Side chains at the interface of a minibinder and a Pirellulaceae protein

The starting design was a 93-residue minibinder that rested its second and third helices and an adjoining loop against a transmembrane protein from Pirellulaceae. Every structure and binding outcome described here was computed rather than measured.

The target, possibly a single domain of that protein: MIPNDYEPLLLNFHDVRLVDGASVIGDDGGGRLELDGDRIFSRDPAGQLPTRFVNSSLQQLRSCIDAHRGYADTVRDDDEGAAATVFADAIRGIDAECFADPENWWAVVVEQTRDGLL

The starting binder: MSAEELTEEIIEAVKDKEGFRILRDEVKKAKKEHPKEAKAFLMVLYSAGFGDFGLSFEKIRKKMLAVFEKSPHLFELGKKKLGEAKEVIKKQQ

Folding the sequences together gives this model.
């Protein structure tokens, strides 16, 4: 249901908590992770950083985390571009809504893996 | 312009989508010749624009200053592209 913590992407999770009317399930190091219906968003309650769509469901969020774990376990320095493309394709197959906006959470993670930052 | 002034102006410029894109795209090109410093520069851009990597603004500033200290090329690149980013942001009015 709610995922386990995932340190490589600074993902920390808790059981659902109501905080000022929002259903909060964790944080991503810069914002808090909120459920809105089935959808997950990263939101800065102070309003200083943009709200970003994360996933269409908790199941898809878990699957995307697993896909990054697979990428991170197998990526090599001499194959970063190809590995990032495979990772991006996996994310798209799990939840295509992640790429509807290039500023969406996983879309940014994909770009960071292409840049060699993750 | 000082490294400190450039740092603050970059942090402000990347809050705009086009400012972020202009700076990110040019710094990505520098990865081939300046891999460590260009990657650090990119981390600053994502952190300042999206809050990524869990960096406080104090750490963001320190990281950017370290990049400019180690790479005069990236300092000059930053100055040039900041000027271009500011022109584009202004035209969006």
């Amino acid at each position: 249901m709610i995922p386990n913590d995932y340190e490589p992407l600074l993902l920390n999770f808790h059981d659902v908590r109501l905080v000022d009317g929002a259903s909060v399930i964790g944080d991503d190091g810069g914002g808090r992770l909120e459920l809105d219906g089935d959808r997950i968003f990263s939101r800065d309650p102070a309003g200083q950083l943009p709200t970003r769509f994360v996933n269409s469901s908790l199941q898809q969020l878990r699957s995307c985390i697993d896909a990054h774990r697979g990428y991170a376990d197998t990526v090599r320095d001499d194959d970063e571009g190809a590995a990032a493309t495979v990772f991006a394709d996996a994310i798209r197959g799990i939840d295509a809504e992640c790429f509807a906006d290039p500023e969406n959470w996983w879309a940014v993670v994909v770009e960071q893996t292409r840049d060699g930052l993750l | 312009m000082s490294a400190e002034e450039l740092t603050e102006e970059i942090i402000e410029a990347v809050k705009d989508k086009e400012g972020f894109r202009i700076l990110r795209d040019e710094v990505k090109k520098a990865k081939k010749e300046h891999p460590k410093e260009a990657k650090a520069f990119l981390m600053v851009l994502y952190s300042a624009g999206f809050g990524d990597f869990g960096l406080s603004f104090e750490k963001i500033r320190k990281k950017m200053l370290a990049v400019f200290e180690k790479s005069p090329h990236l300092f000059e690149l930053g100055k040039k592209k900041l000027g271009e980013a500011k022109e584009v942001i202004k035209k969006q009015q």

From binder helix 2, K17 lay against target E103, while K28 and K31 met the target's acidic pair, E111 and D115. Helix 3 and the loop gathered around target V108, Q112 and L117, and binder F50 and D52 reached target R52. Each mutant of the binder was compared with its parent, the best design up to that point.

The first mutation, K17->P, replaced the helix 2 lysine lying against target E103. With proline swapped in, the design ended up a far weaker predicted binder. It could not be placed reliably on the target, so no contacts explained the result, although proline may have disturbed the helix.

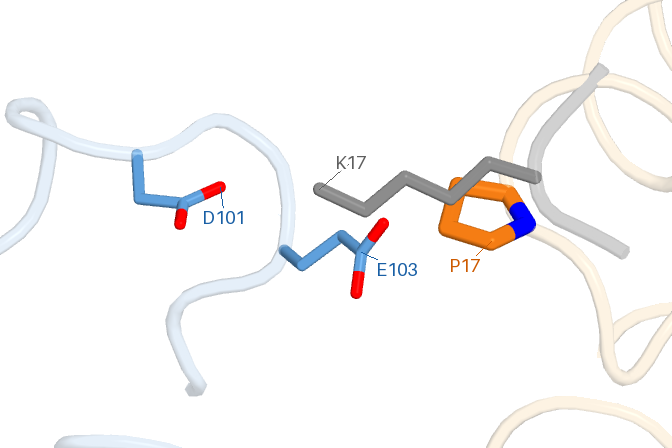
K17->P near target D101 and E103, with the old side chain gray, the new one orange and target residues blue. Here and below, any dashes link polar atoms that lie close in one sampled model; the text follows the consensus of the predictions, so the two can differ.

G51->W changed a loop glycine that grazed target G29, G30 and L49. The mutation was predicted to strongly disfavor complex formation. No dependable binding arrangement emerged, perhaps because this turn needed glycine's small size or backbone freedom.

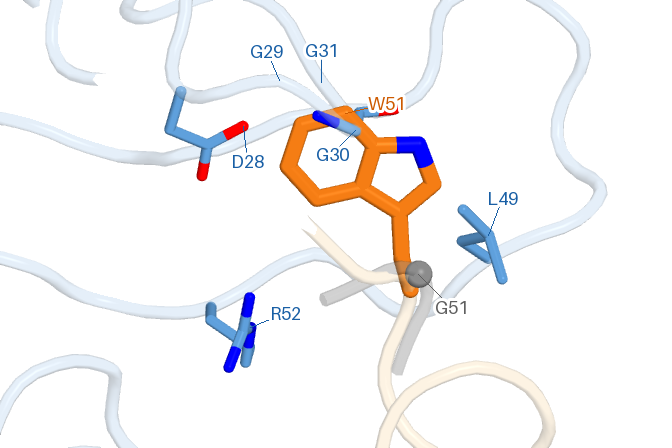
G51->W laid onto the earlier design's pose, with target D28, G29, G30, G31, L49 and R52.

K28->R altered the helix 2 lysine that formed salt bridges with target E111 and D115. This pushed predicted binding upward, and the mutant became the parent. Arginine kept both bridges, and binder F50 gained contact with target V108. The broad guanidinium group probably spanned the two carboxylates better than lysine's amine.

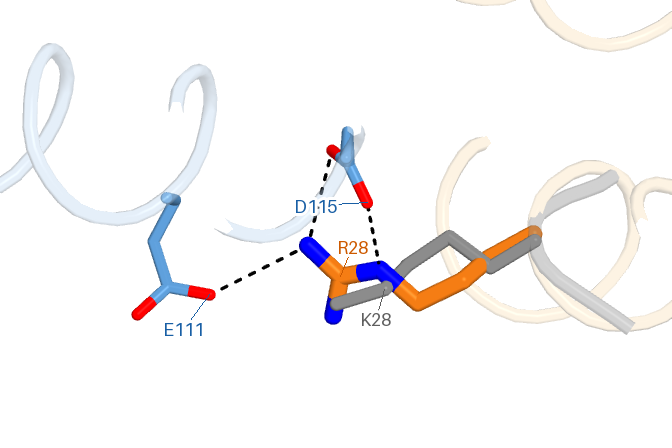
K28->R with target E111 and D115.

K39->S shortened a helix 3 lysine that leaned on target L117. Upon this mutation, the modelled complex formed less readily. Serine hardly reached L117, and binder K31 lost its packing against target D115. Lysine's long hydrocarbon stem had probably served as a nonpolar surface.

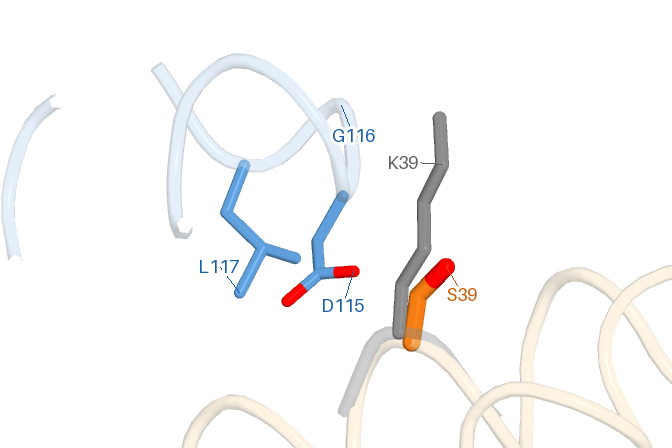
K39->S beside target D115, G116 and L117.

R28->H exchanged the arginine bridging target E111 and D115. Modeling suggested that the binder lost much of its affinity, and it gave no trustworthy complex. Histidine, shorter and mostly uncharged at neutral pH, presumably could not pair with the acids as lysine and arginine had.

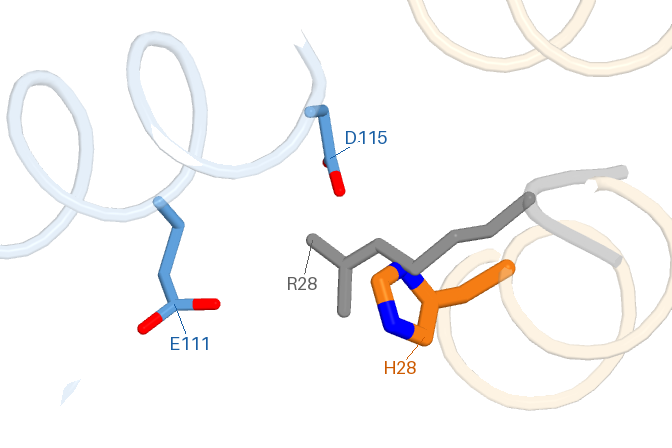
R28->H with target E111 and D115.

Y46->W enlarged a helix 3 tyrosine that sat against target V108, Q112 and L117 and hydrogen-bonded to target D115. In this mutant, the binder's predicted hold was far weaker. Tryptophan kept those contacts and added target E111, while binder K39 traded target L117 for a salt bridge with target E80. Binder K17 lost the parent's bridge to target D101, and binder F50 left target R52. The larger ring may have shifted the whole interface.

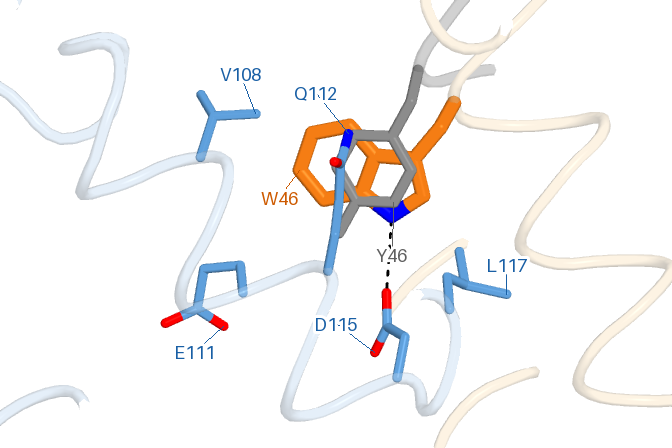
Y46->W among target V108, E111, Q112, D115 and L117.

Y46->T put threonine in place of the same tyrosine, amid target V108, Q112, D115 and L117. The swap left a much weaker predicted binder, with no well-defined placement on the target. A short, branched side chain probably could not cover the surface that the ring had.

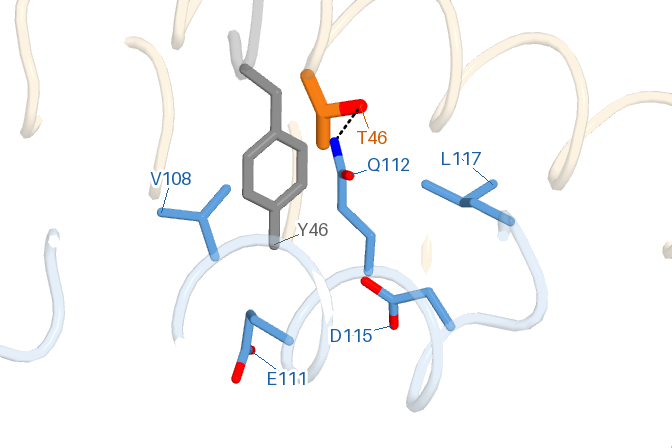
Y46->T among target V108, E111, Q112, D115 and L117.

F50->Y added a hydroxyl to the helix 3 ring touching target P50, R52, E103 and V108. By prediction, this left complex formation about the same, and the parent kept F50. Tyrosine preserved the packing and hydrogen-bonded to E103. The new bond may only have repaid the cost of taking the hydroxyl out of water.

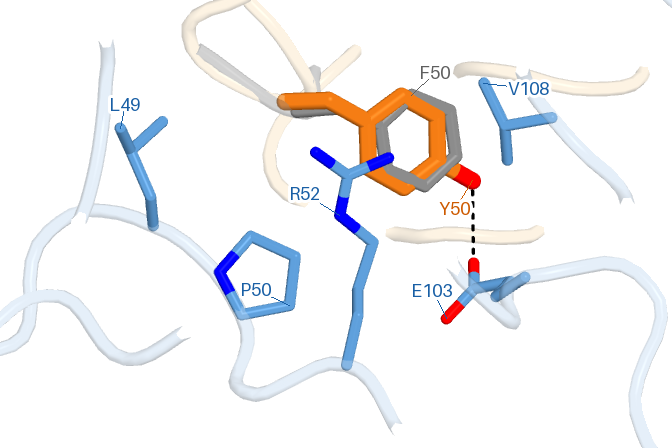
F50->Y with target L49, P50, R52, E103 and V108.

G51->P returned to the loop glycine at the edge of target G29, G30 and L49. It pushed computed binding sharply downward. Proline settled against L49, and binder R28, K39 and Y46 gained contacts with target D115, E80 and E111, respectively. However, binder K17 lost its bridge to target D101, and binder K31 and Y46 lost packing against target D115 and V108. As with tryptophan, removing glycine may have reshaped the turn.

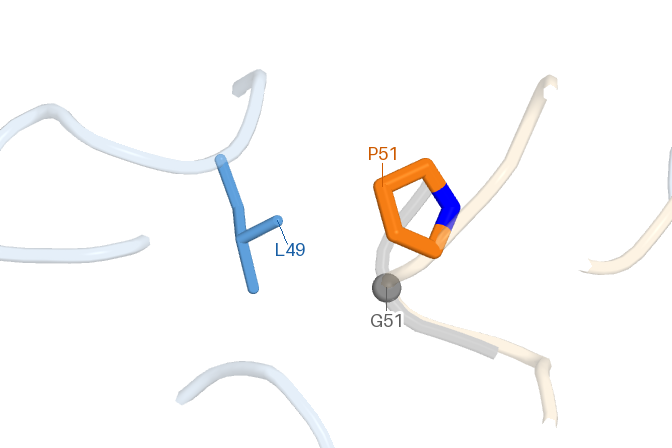
G51->P beside target L49.

G49->R gave a side chain to a helix 3 glycine that only brushed target L49 and P50. Upon this mutation, the modelled complex formed far more readily, and the mutant became the parent, carrying both R28 and R49. The new arginine lay along P50 and formed a salt bridge with target E103, while binder K39 gained a hydrogen bond to the backbone of target G116. Arginine seemed to suit both neighbors, offering its stem to the proline and its charge to the acid.

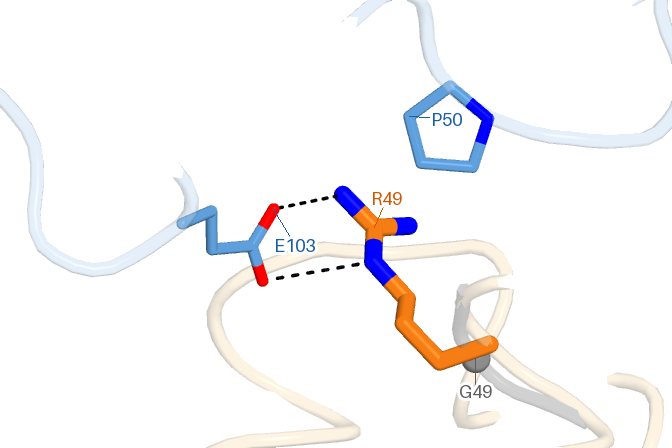
G49->R with target P50 and E103.

R49->T replaced that arginine, which touched target P50 and E103. Modeling suggested that the binder lost affinity. Threonine made only glancing contact with target L49 and P50, probably lacking both the reach and the charge to engage E103.

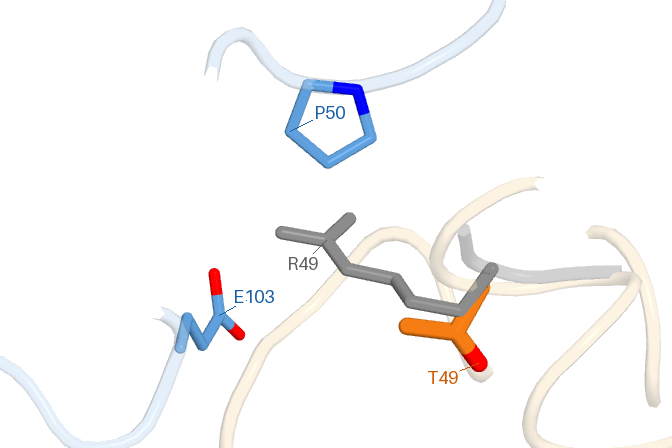
R49->T with target P50 and E103.

K17->P was then made in the current parent, where the lysine bridged to target D101 and rested on target E103. This time the binder's predicted hold was essentially unchanged, and the parent kept K17. Proline lost the bridge and scarcely met E103. The two arginines acquired since the first mutant may have anchored the binder well enough to absorb the change, an example of how a mutation's effect can depend on its background.

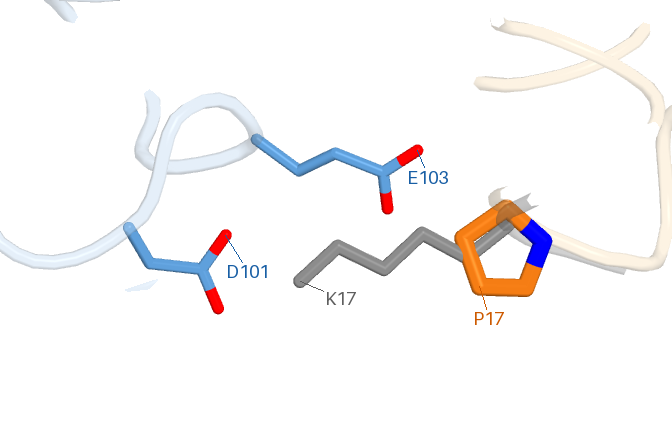
K17->P near target D101 and E103.

Y46->V placed valine where tyrosine met target V108, Q112, D115 and L117. With valine swapped in, the design ended up a weaker predicted binder. Only the Q112 contact survived at this position, although binder K31 gained a salt bridge with D115 and binder L42 reached L117. Nonpolar character apparently could not substitute for tyrosine's length and hydroxyl.

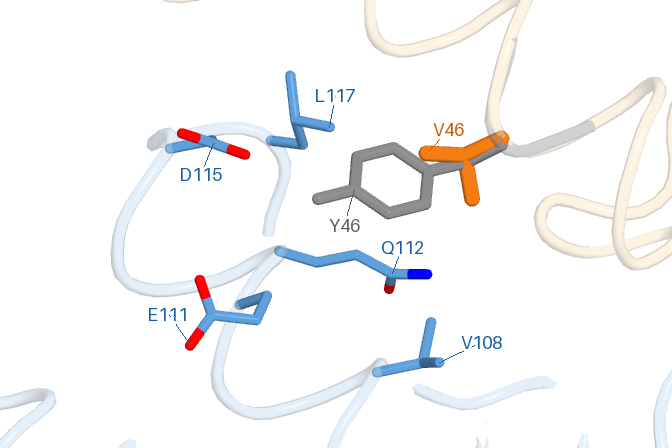
Y46->V among target V108, E111, Q112, D115 and L117.

R49->F put an aromatic ring where arginine lay along target P50 and paired with target E103. The mutation was expected to disfavor complex formation heavily. Phenylalanine touched both residues but made no salt bridge. Binder K17 switched its bridge from target D101 to E103, and binder K39 lost its contacts with target G116. Together with the threonine result, this suggested that the site called for charge as well as size.

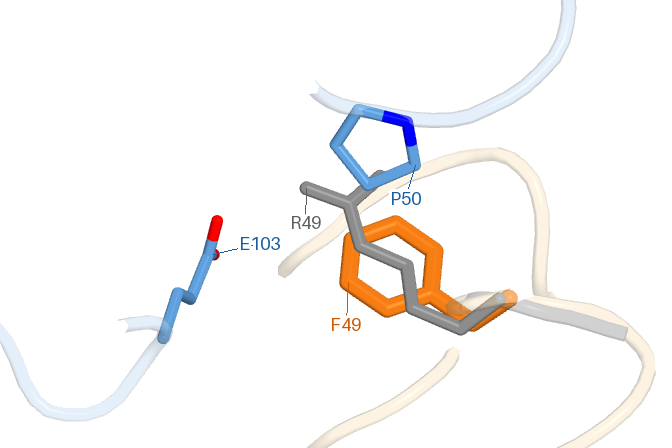
R49->F with target P50 and E103.

F53->I changed the loop phenylalanine nestled against target Q112, L117 and L118. This pushed predicted binding downward. Isoleucine lost that packing and merely skimmed target L10, so the longer, flat ring was probably needed to reach the target's terminal leucines.

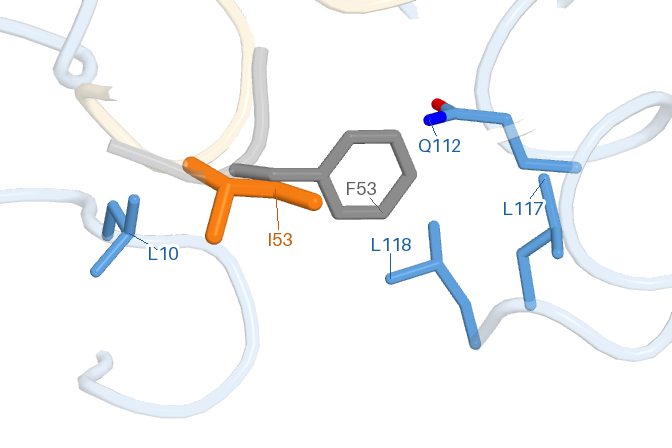
F53->I with target L10, Q112, L117 and L118.

K17->Y replaced the lysine that paired with target D101 and touched target E103. Upon this mutation, the modelled complex formed less readily. Tyrosine lay against target P102 and E103, without the salt bridge. Proline had lost that bridge at no evident cost in the same parent, so the likelier cause was a bulky ring fitting poorly beside this acidic loop.

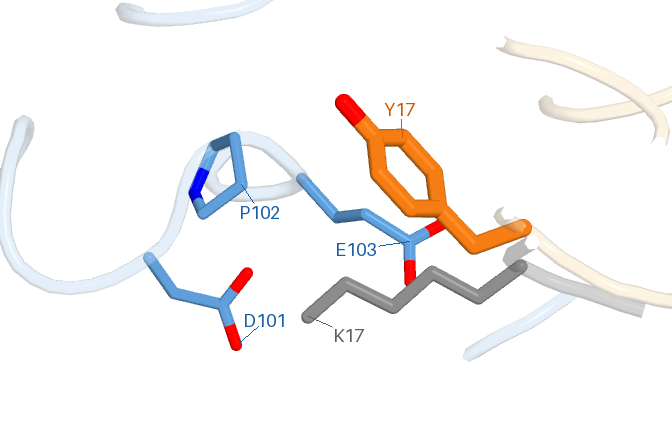
K17->Y with target D101, P102 and E103.

The best design overall carried K28->R and G49->R. Its interface was modelled with confidence, and it was predicted to bind far better than the starting design.

The final binder: MSAEELTEEIIEAVKDKEGFRILRDEVRKAKKEHPKEAKAFLMVLYSARFGDFGLSFEKIRKKMLAVFEKSPHLFELGKKKLGEAKEVIKKQQ

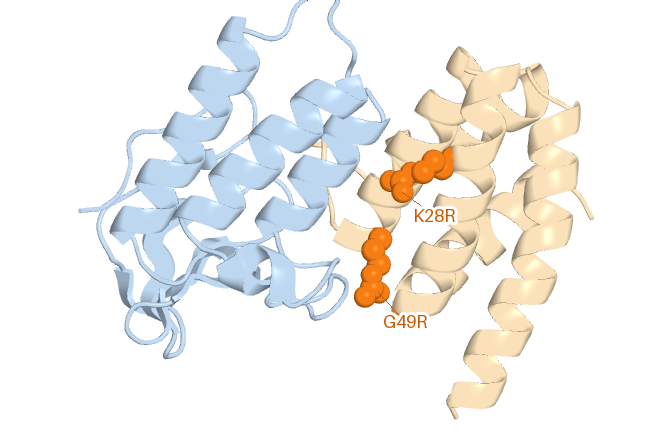
The whole final complex, with the target pale blue, the binder pale orange and the changed side chains, R28 and R49, as orange spheres.

For this target, the predictions favored long, positively charged side chains on either side of an aromatic center. Arginine did best at binder position 28, facing target E111 and D115, and at position 49, facing target P50 and E103. Between them, position 46 preferred tyrosine against target V108, Q112, D115 and L117. Position 50 accepted phenylalanine or tyrosine, and position 53 preferred phenylalanine to isoleucine. Lysine was worth keeping at position 39, beside target G116 and L117, as was glycine in the turn at 51.

The predictions argued against histidine at binder position 28, short or uncharged residues at 49, serine at 39, a larger or smaller side chain at 46, and tryptophan or proline at 51. At position 17, lysine was the safest choice, since tyrosine lowered predicted binding and proline was tolerated only in the design with both arginines. Added contacts helped in the models when they matched the target's chemistry and left the rest of the interface largely in place.